# Reading a nanobody interface on a RelE/ParE toxin

The starting design is a 113-residue nanobody set against a bacterial toxin of the type II toxin-antitoxin RelE/ParE family. Nothing here has been assayed: all structures and effects on binding are a model's predictions.

Target sequence: MEITWSPQSLEDIENIGDYIAQDSPSDAQNFITKLIDSTQRLKEFPQSGHLVEENPMFRQLICQGYRIIYYLSENEVNIITVLCPGQLTKI

Starting nanobody: DVQLVESGGGLVQPGGSLRLSCAASESISGIHLMAWYRQGPGEQRELVAVIFSKGITYYADSVKGRFTISRDNAKNMVYLLMSNLRPEDTAVYYCNRFDHTPWGQGTQVTVSS

Modelled complex:
């Protein structure tokens, strides 16, 4: 399956990277690498994310407390947002 | 609409180097992420490298340590410096705004002895 990132999810990952980089540019680099790598595994294992309880049409991966929210379509994994730890789901 | 034109591909021997270029029709300074992808014969397109507007980078495991992505916002260019090339790196390489469509024509890289 292919992975598609929404405009919101791209903005989210850049903002998170910038936030972490304020304290440690190397930690931001490592986090972004782990985050993108975890999403690439969805190409083979698209159902590996847990269902989002509030809206089960969505699934989530967790990377260092950040929640990567996605849904599946016929040939795509659609990443719609990345939420900070403790951020409420508004999907 | 930002149009992206890839160039710099060619035939190279294993262990060689190439620098791919991606020319944008408009300013890229406001574009958060730029990326290089590649598609080998009969394969799906795969993500190779990503560069953020502020310089954080990502590399697929298969190219880590060998490829370097960079961007020059003043020249509206994105580059992929490829070193220690292997036959497995043979593909059409595409530049894009990280998972945006449409795709350009790409540039062919062939690594063969």

Residues are numbered sequentially along each chain, not by an antibody scheme. All changes are in the binder, and each variant is compared with the parent sequence, the best design so far.

The binder lies across a mostly helical surface. In CDR1, H32 hydrogen-bonds to target E14 and L33 rests on target L10. In CDR2, F52 covers target I13, E14 and I32, S53 hydrogen-bonds to E14, and K54 forms a salt bridge with D18. Further along, binder I56, T57 and Y58 meet the target around Q29 to D37. In CDR3, F98 and D99 reach the strand carrying target W5.

## 1. T57S and F98E

How would you characterise the effect of T57S with F98E? Strongly unfavourable: predicted binding suffers.

In the parent, T57 hydrogen-bonds to target Q29, and F98 lies against target W5 and L10. The variant cannot be placed reliably. A charge beside those hydrophobic residues is a plausible cause, but the two changes are not separated.

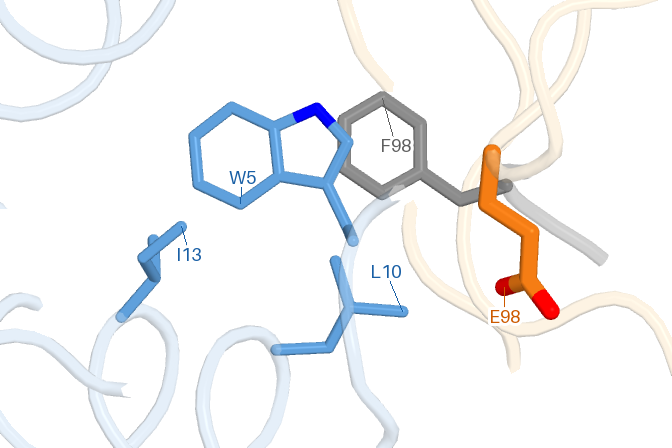
F98E beside target W5, L10 and I13, with the old side chain gray, the new one orange and the target's residues blue. Throughout, dashed lines are the polar contacts of just the one model drawn; the text goes by what most predictions agree on, which may be fewer bonds.

## 2. S53D

In what direction, if any, would S53D move binding? Downward, the model predicts.

The serine in CDR2 hydrogen-bonds to target E14, whereas aspartate only grazes it. A hydrogen-bond donor has become an acid facing another acid, which probably outweighs the new contacts of binder D99 with target T4 and W5.

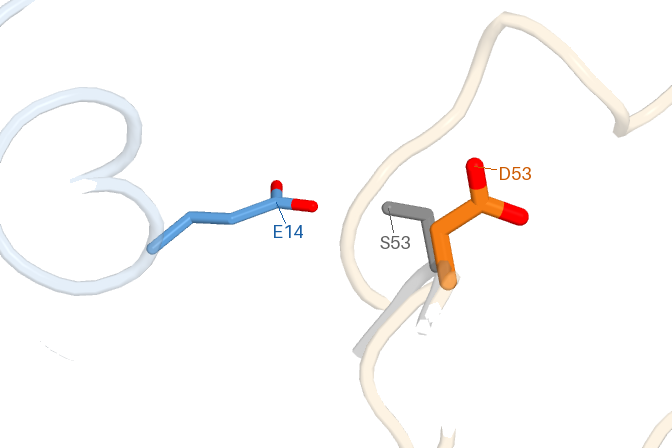
S53D beside target E14.

## 3. I56L, F98R and D99R

For the variant with I56L, F98R and D99R, which way does binding go? Sharply downward: predicted binding deteriorates.

I56 had fitted against target G17, Q29 and I32, while F98 and D99 met W5. No dependable complex emerges. Adjacent arginines may suit the hydrophobic W5 patch poorly, though the reshaped side chain at 56 could also matter.

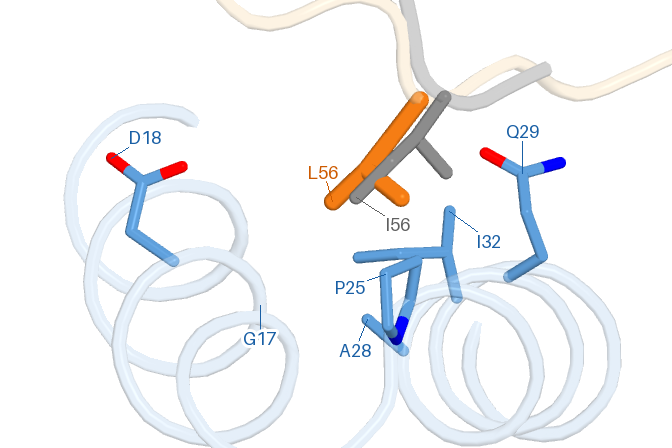
I56L among target G17, D18, P25, A28, Q29 and I32.

## 4. F52L and F98L

Does binding rise after F52L and F98L? Yes, it is predicted to rise greatly, and this variant becomes the parent sequence.

L52 keeps target E14 and I32 but gives up I13. L98 still covers target W5 and L10, and now makes a backbone-to-backbone hydrogen bond with W5. Binder L47, V50 and H100 gain contact with target Q40, I36 and E2 respectively, while H32 loses its bond to E14. Smaller hydrophobic side chains may let the binder settle closer.

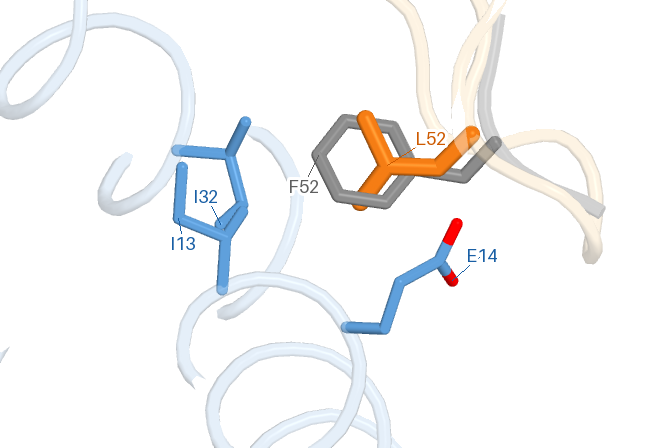
F52L beside target I13, E14 and I32.

## 5. Y58Q

What is the effect of Y58Q? Very unfavourable: binding is expected to suffer badly.

The CDR2 tyrosine spreads over target T33, I36 and D37 and hydrogen-bonds to D37. With glutamine, the binder's position becomes uncertain. Glutamine can hydrogen-bond too, so the ring's breadth and reach seem to matter.

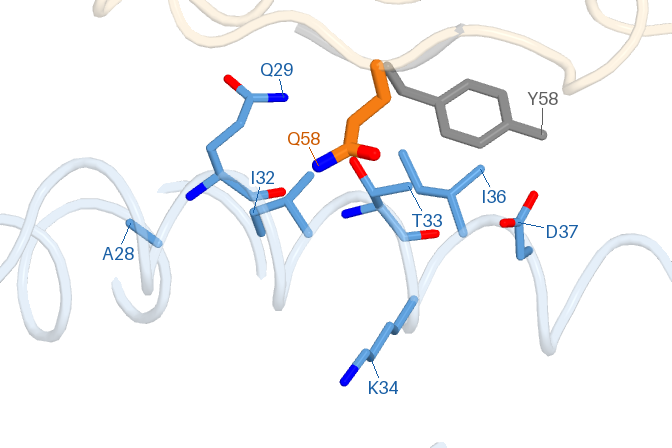
Y58Q, laid onto the earlier design's pose, near target Q29, I32, T33, I36 and D37.

## 6. I56T and D99L

Where, if anywhere, would I56T and D99L move binding? Far downward in the prediction.

In the parent, I56 meets target G17, Q29 and I32, and D99 now rests on target L10. The model cannot seat the variant with confidence. Threonine offers less hydrophobic surface than isoleucine, but leucine in CDR3 may share the blame.

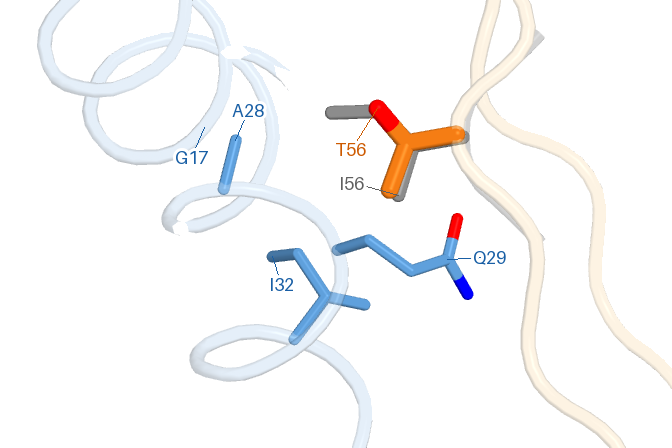
I56T among target G17, A28, Q29 and I32.

## 7. T57V and Y58L

Which direction does binding take with T57V and Y58L? Downward: computed binding deteriorates severely.

No trustworthy arrangement is found. T57 holds target Q29 through a backbone hydrogen bond, which valine could in principle keep. Leucine cannot reproduce the tyrosine's bond to target D37, making it the likelier culprit.

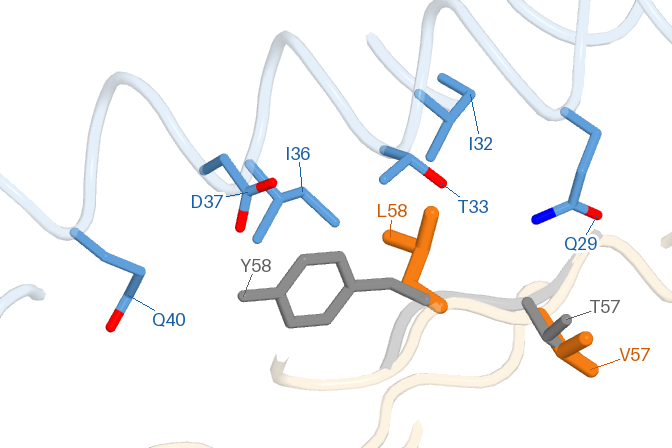
Y58L and T57V, laid onto the earlier design's pose, near target Q29, T33, I36 and D37.

## 8. L33V and Y58L

Does binding rise after L33V and Y58L? No, it is predicted to fall steeply.

Valine shortens the CDR1 side chain that touches target L10 and E14, and the tyrosine facing target D37 is again gone. The docking is unreliable, so neither loss can be weighed alone.

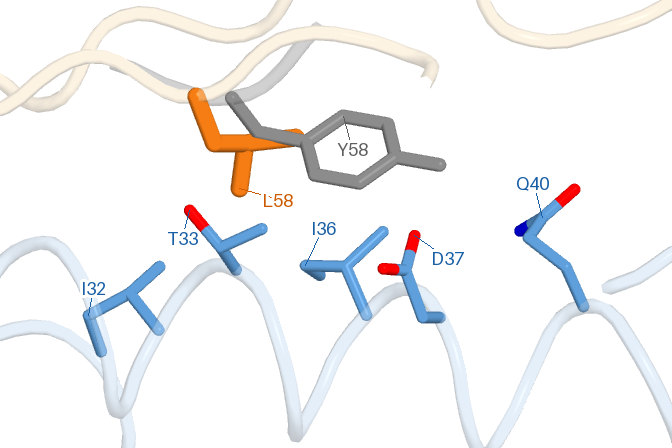
Y58L near target I32, T33, I36, D37 and Q40.

## 9. T57S and Y58L

How would you describe the effect of T57S with Y58L? Strongly unfavourable: modelled binding suffers.

Serine preserves the hydroxyl next to target Q29, yet the binder still finds no settled position. Y58L has now fared badly with three different partners, which points to the missing tyrosine.

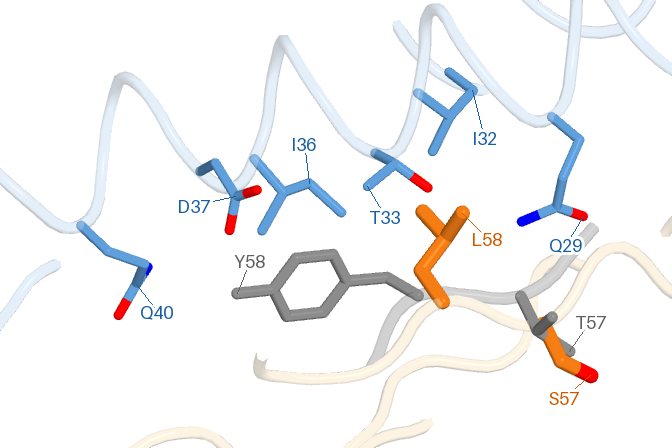
Y58L and T57S, laid onto the earlier design's pose, near target Q29, T33, I36 and D37.

## 10. L33W

In what direction would L33W move binding, if at all? Downward, by the model's estimate.

Tryptophan keeps leucine's contacts with target L10 and E14 and adds I13, and binder H32 regains its bond to E14. However, binder V50 leaves target I36, and L52 leaves E14 and I32. The large ring seems to prop CDR2 away from the surface.

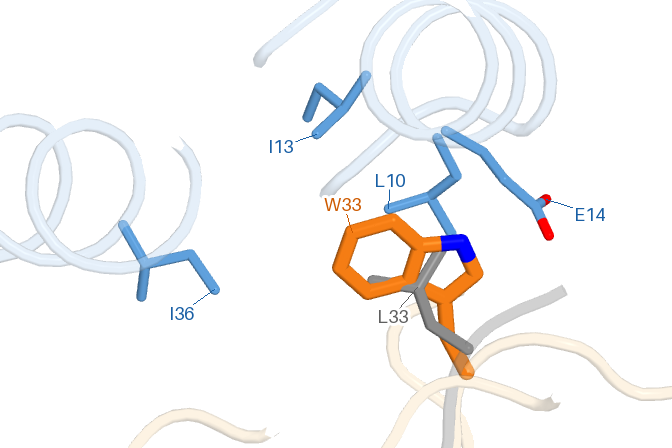
L33W among target L10, I13, E14 and I36.

## 11. D99G

For the D99G variant, which way does binding go? Upward: predicted binding improves, and the change joins the parent sequence.

Aspartate had rested on target L10, while glycine merely brushes T4. The gains are elsewhere: the backbone of binder L33 hydrogen-bonds to target E14, framework R45 forms a salt bridge with target E2, and H100 trades target E2 and T4 for P7. Removing a charge beside leucine, or freeing the loop, may allow this better fit.

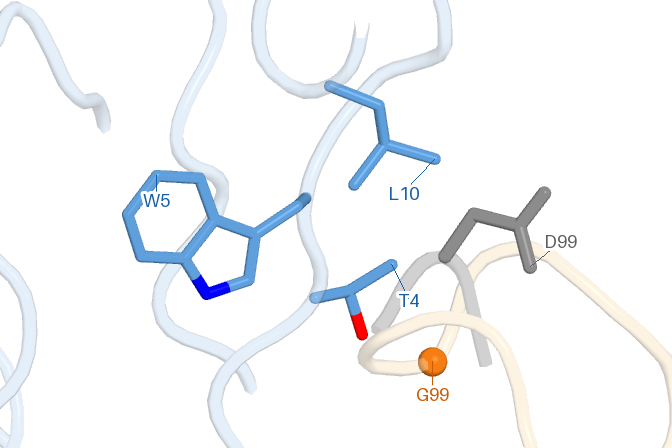
D99G near target T4, W5 and L10.

## 12. L33Y, T57S and Y58F

Does binding rise after L33Y, T57S and Y58F? No, the prediction is a large fall.

The model gives no credible placement. Phenylalanine lacks the hydroxyl that bonds to target D37, tyrosine adds bulk beside target L10, and serine trims the residue holding target Q29. Any of these could contribute.

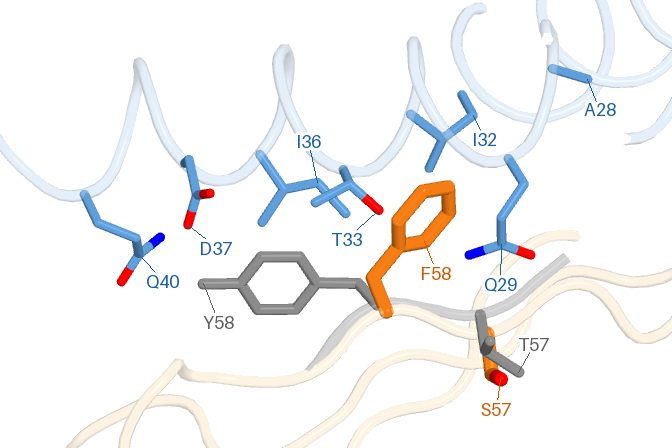
Y58F and T57S, laid onto the earlier design's pose, near target Q29, T33, I36 and D37.

## 13. L52F

What effect does L52F have? Neutral: predicted binding is essentially unaltered, and the parent keeps leucine.

Both side chains cover target I13, E14 and I32. Phenylalanine also reaches I36, but binder V50 loses that contact. Since either residue serves here, the gain in variant 4 probably owed more to F98L.

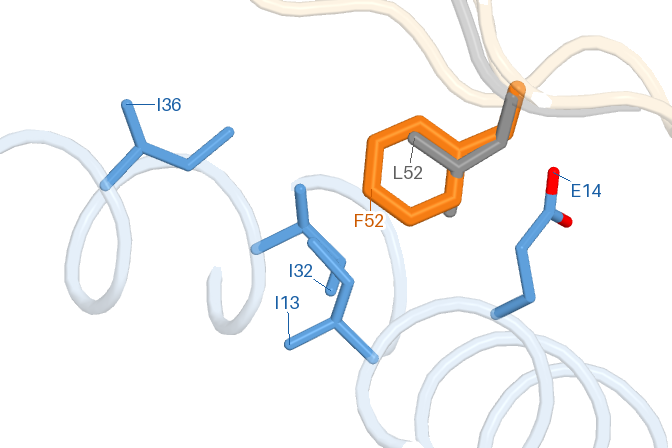
L52F among target I13, E14, I32 and I36.

## 14. G99D and H100P

Which way, if any, would G99D and H100P move binding? Downward, according to the model.

The restored aspartate touches target W5, but proline gives up histidine's hold on target P7 and L10. Binder H32 gains target L10 and E11, while the L33 and L98 backbone bonds and the R45 salt bridge disappear. Both changes restrict CDR3, which may disturb its fit along the target strand.

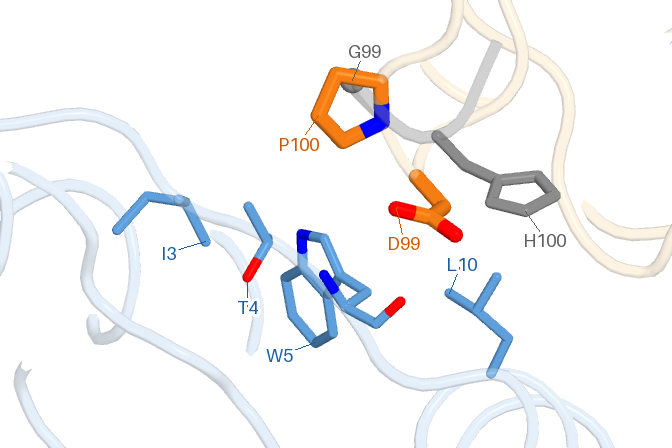
H100P and G99D near target I3, T4, W5 and L10, with the old binder laid onto the new pose.

## 15. L33H

What direction does binding take in the L33H variant? Downward: predicted binding deteriorates greatly.

Histidine stays against target L10 and hydrogen-bonds to its backbone and to E14. Yet binder V50, L52 and H100 lose target I36, I32 and L10 respectively. As with tryptophan, a ring here appears to unsettle the surrounding hydrophobic contacts, and polar bonds do not compensate.

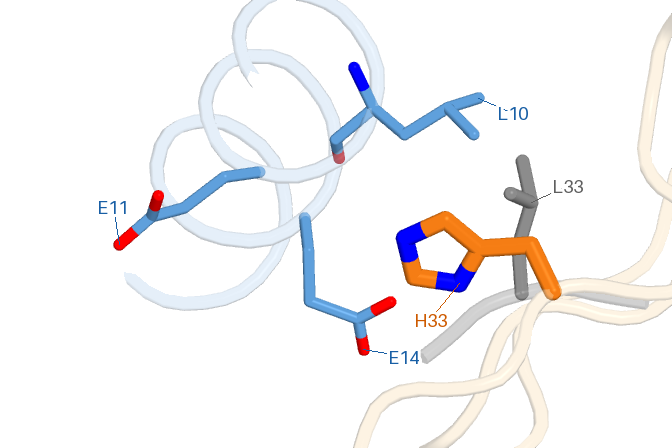
L33H beside target L10, E11 and E14.

## 16. H32G, L52F and S53T

Does binding rise after H32G, L52F and S53T? Yes, it rises in the model, and all three changes enter the parent sequence.

Glycine removes a histidine that only skimmed target E11 and E14. Threonine keeps serine's backbone and side-chain bonds to E14, against which binder L33 now also rests. F52 again takes over target I36 from V50. L52F alone was neutral, so the gain probably involves H32G or S53T, though the contacts do not say which.

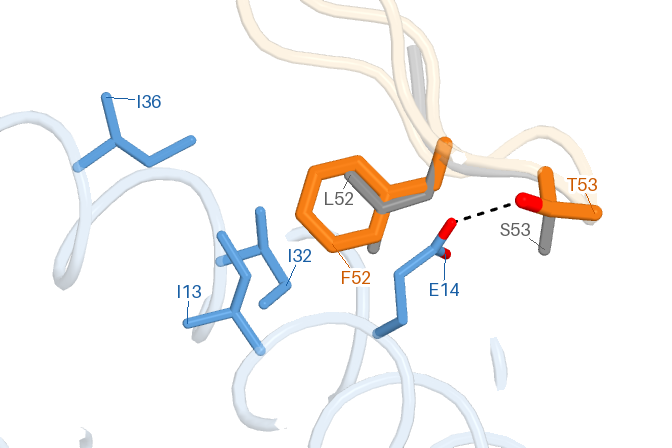
L52F and S53T near target I13, E14, I32 and I36.

## 17. F52H and I56Q

How would you characterise the effect of F52H with I56Q? Highly unfavourable: binding is expected to suffer.

H52 abandons target I13, I32 and I36 for D18 and the backbone of E14. Q56 keeps target Q29 and I32 but exchanges G17 for A28. Binder L33 loses target L10 and its bond to E14, and the R45 salt bridge breaks. Together, these polar side chains seem poorly matched to the hydrophobic surface.

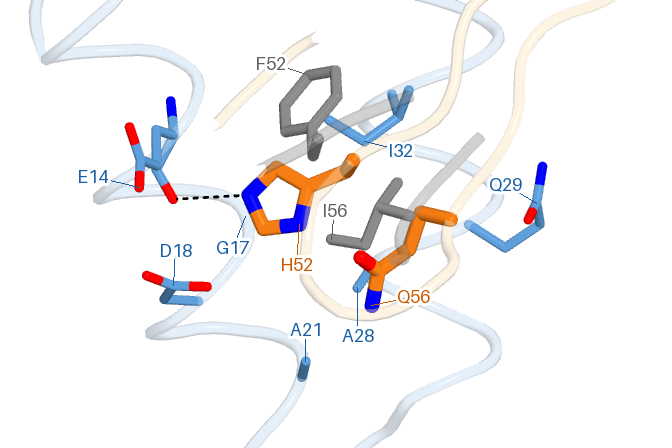
I56Q and F52H near target E14, G17, D18, A28, Q29 and I32.

## 18. V50G and L98W

In what direction, if any, would V50G and L98W move binding? Downward, the model suggests.

Glycine drops valine's faint contact with target I36. Tryptophan reaches that residue while keeping leucine's interactions with target W5 and L10. Binder K54 gains target E14, but L33 loses both I13 and E14. The redistributed bulk may shift CDR1, although neither change is tested alone.

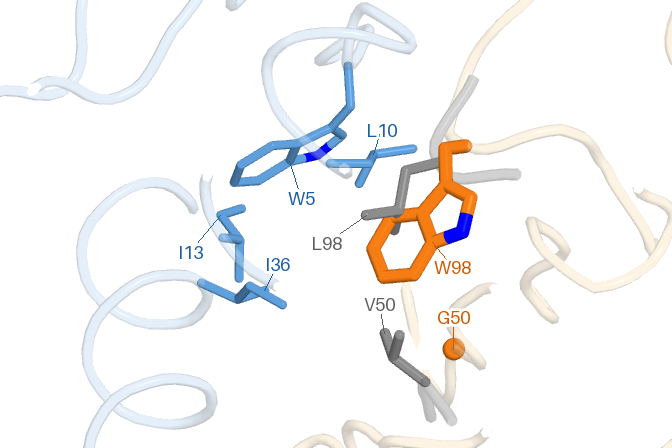
L98W and V50G near target W5, L10, I13 and I36.

## 19. F52G

For the F52G variant, which way does binding go? Far downward: predicted binding deteriorates.

The ring had covered target I13, E14, I32 and I36, whereas glycine scarcely reaches E14. Binder L33 loses its bond to E14, I56 leaves target G17, and R97 leaves target L10. The side chain at 52 apparently steadies its neighbours as well as filling space.

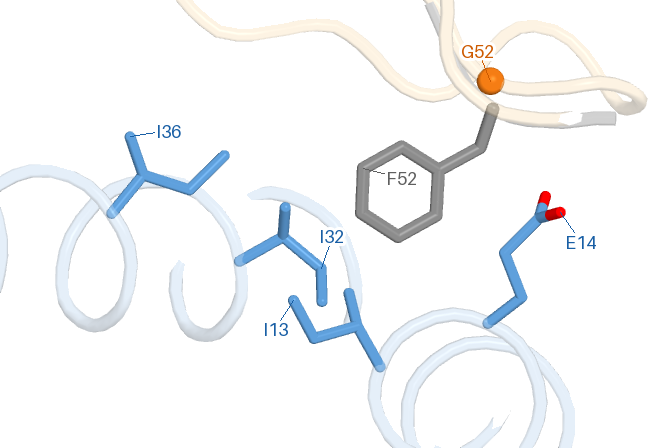
F52G among target I13, E14, I32 and I36.

## What this target wants from a binder

The best design is variant 16, which differs from the start by H32G, S53T, F98L and D99G. It is predicted to bind far better, with a confidently modelled interface.

Final nanobody: DVQLVESGGGLVQPGGSLRLSCAASESISGIGLMAWYRQGPGEQRELVAVIFTKGITYYADSVKGRFTISRDNAKNMVYLLMSNLRPEDTAVYYCNRLGHTPWGQGTQVTVSS

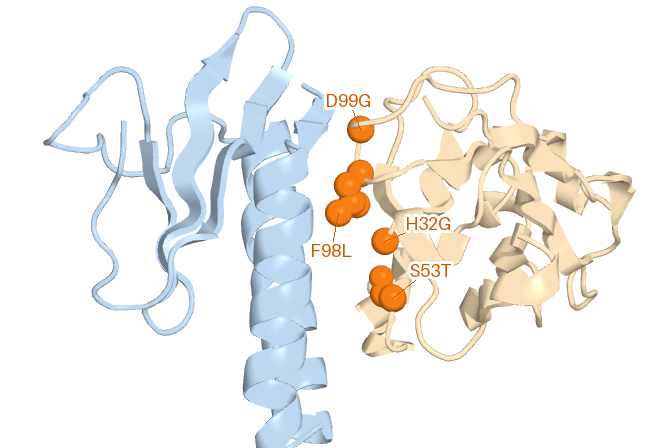
The whole final complex, with the target pale blue, the binder pale orange and the side chains that differ from the start as orange spheres.

The predictions favor hydrophobic side chains of fitting size over target L10, I13, I32 and I36: leucine at binder 33 and phenylalanine or leucine at 52. Isoleucine at 56 and tyrosine at 58 are worth keeping, since every variant replacing either fares badly, although only Y58Q was tested alone.

At the polar edges, they favor serine or threonine at binder 53 for target E14. The best design also pairs K54 with target D18, the T57 backbone with Q29, Y58 with D37 and R45 with E2. In CDR3, they favor leucine at 98, whose backbone bonds to target W5, then glycine at 99, with H100 retained against P7 and L10.

The predictions argue against an acid at 53, rings at 33 and an empty site at 52, and less directly against charge at 98 or proline at 100. A new contact is of little use if it dislodges the contacts around it.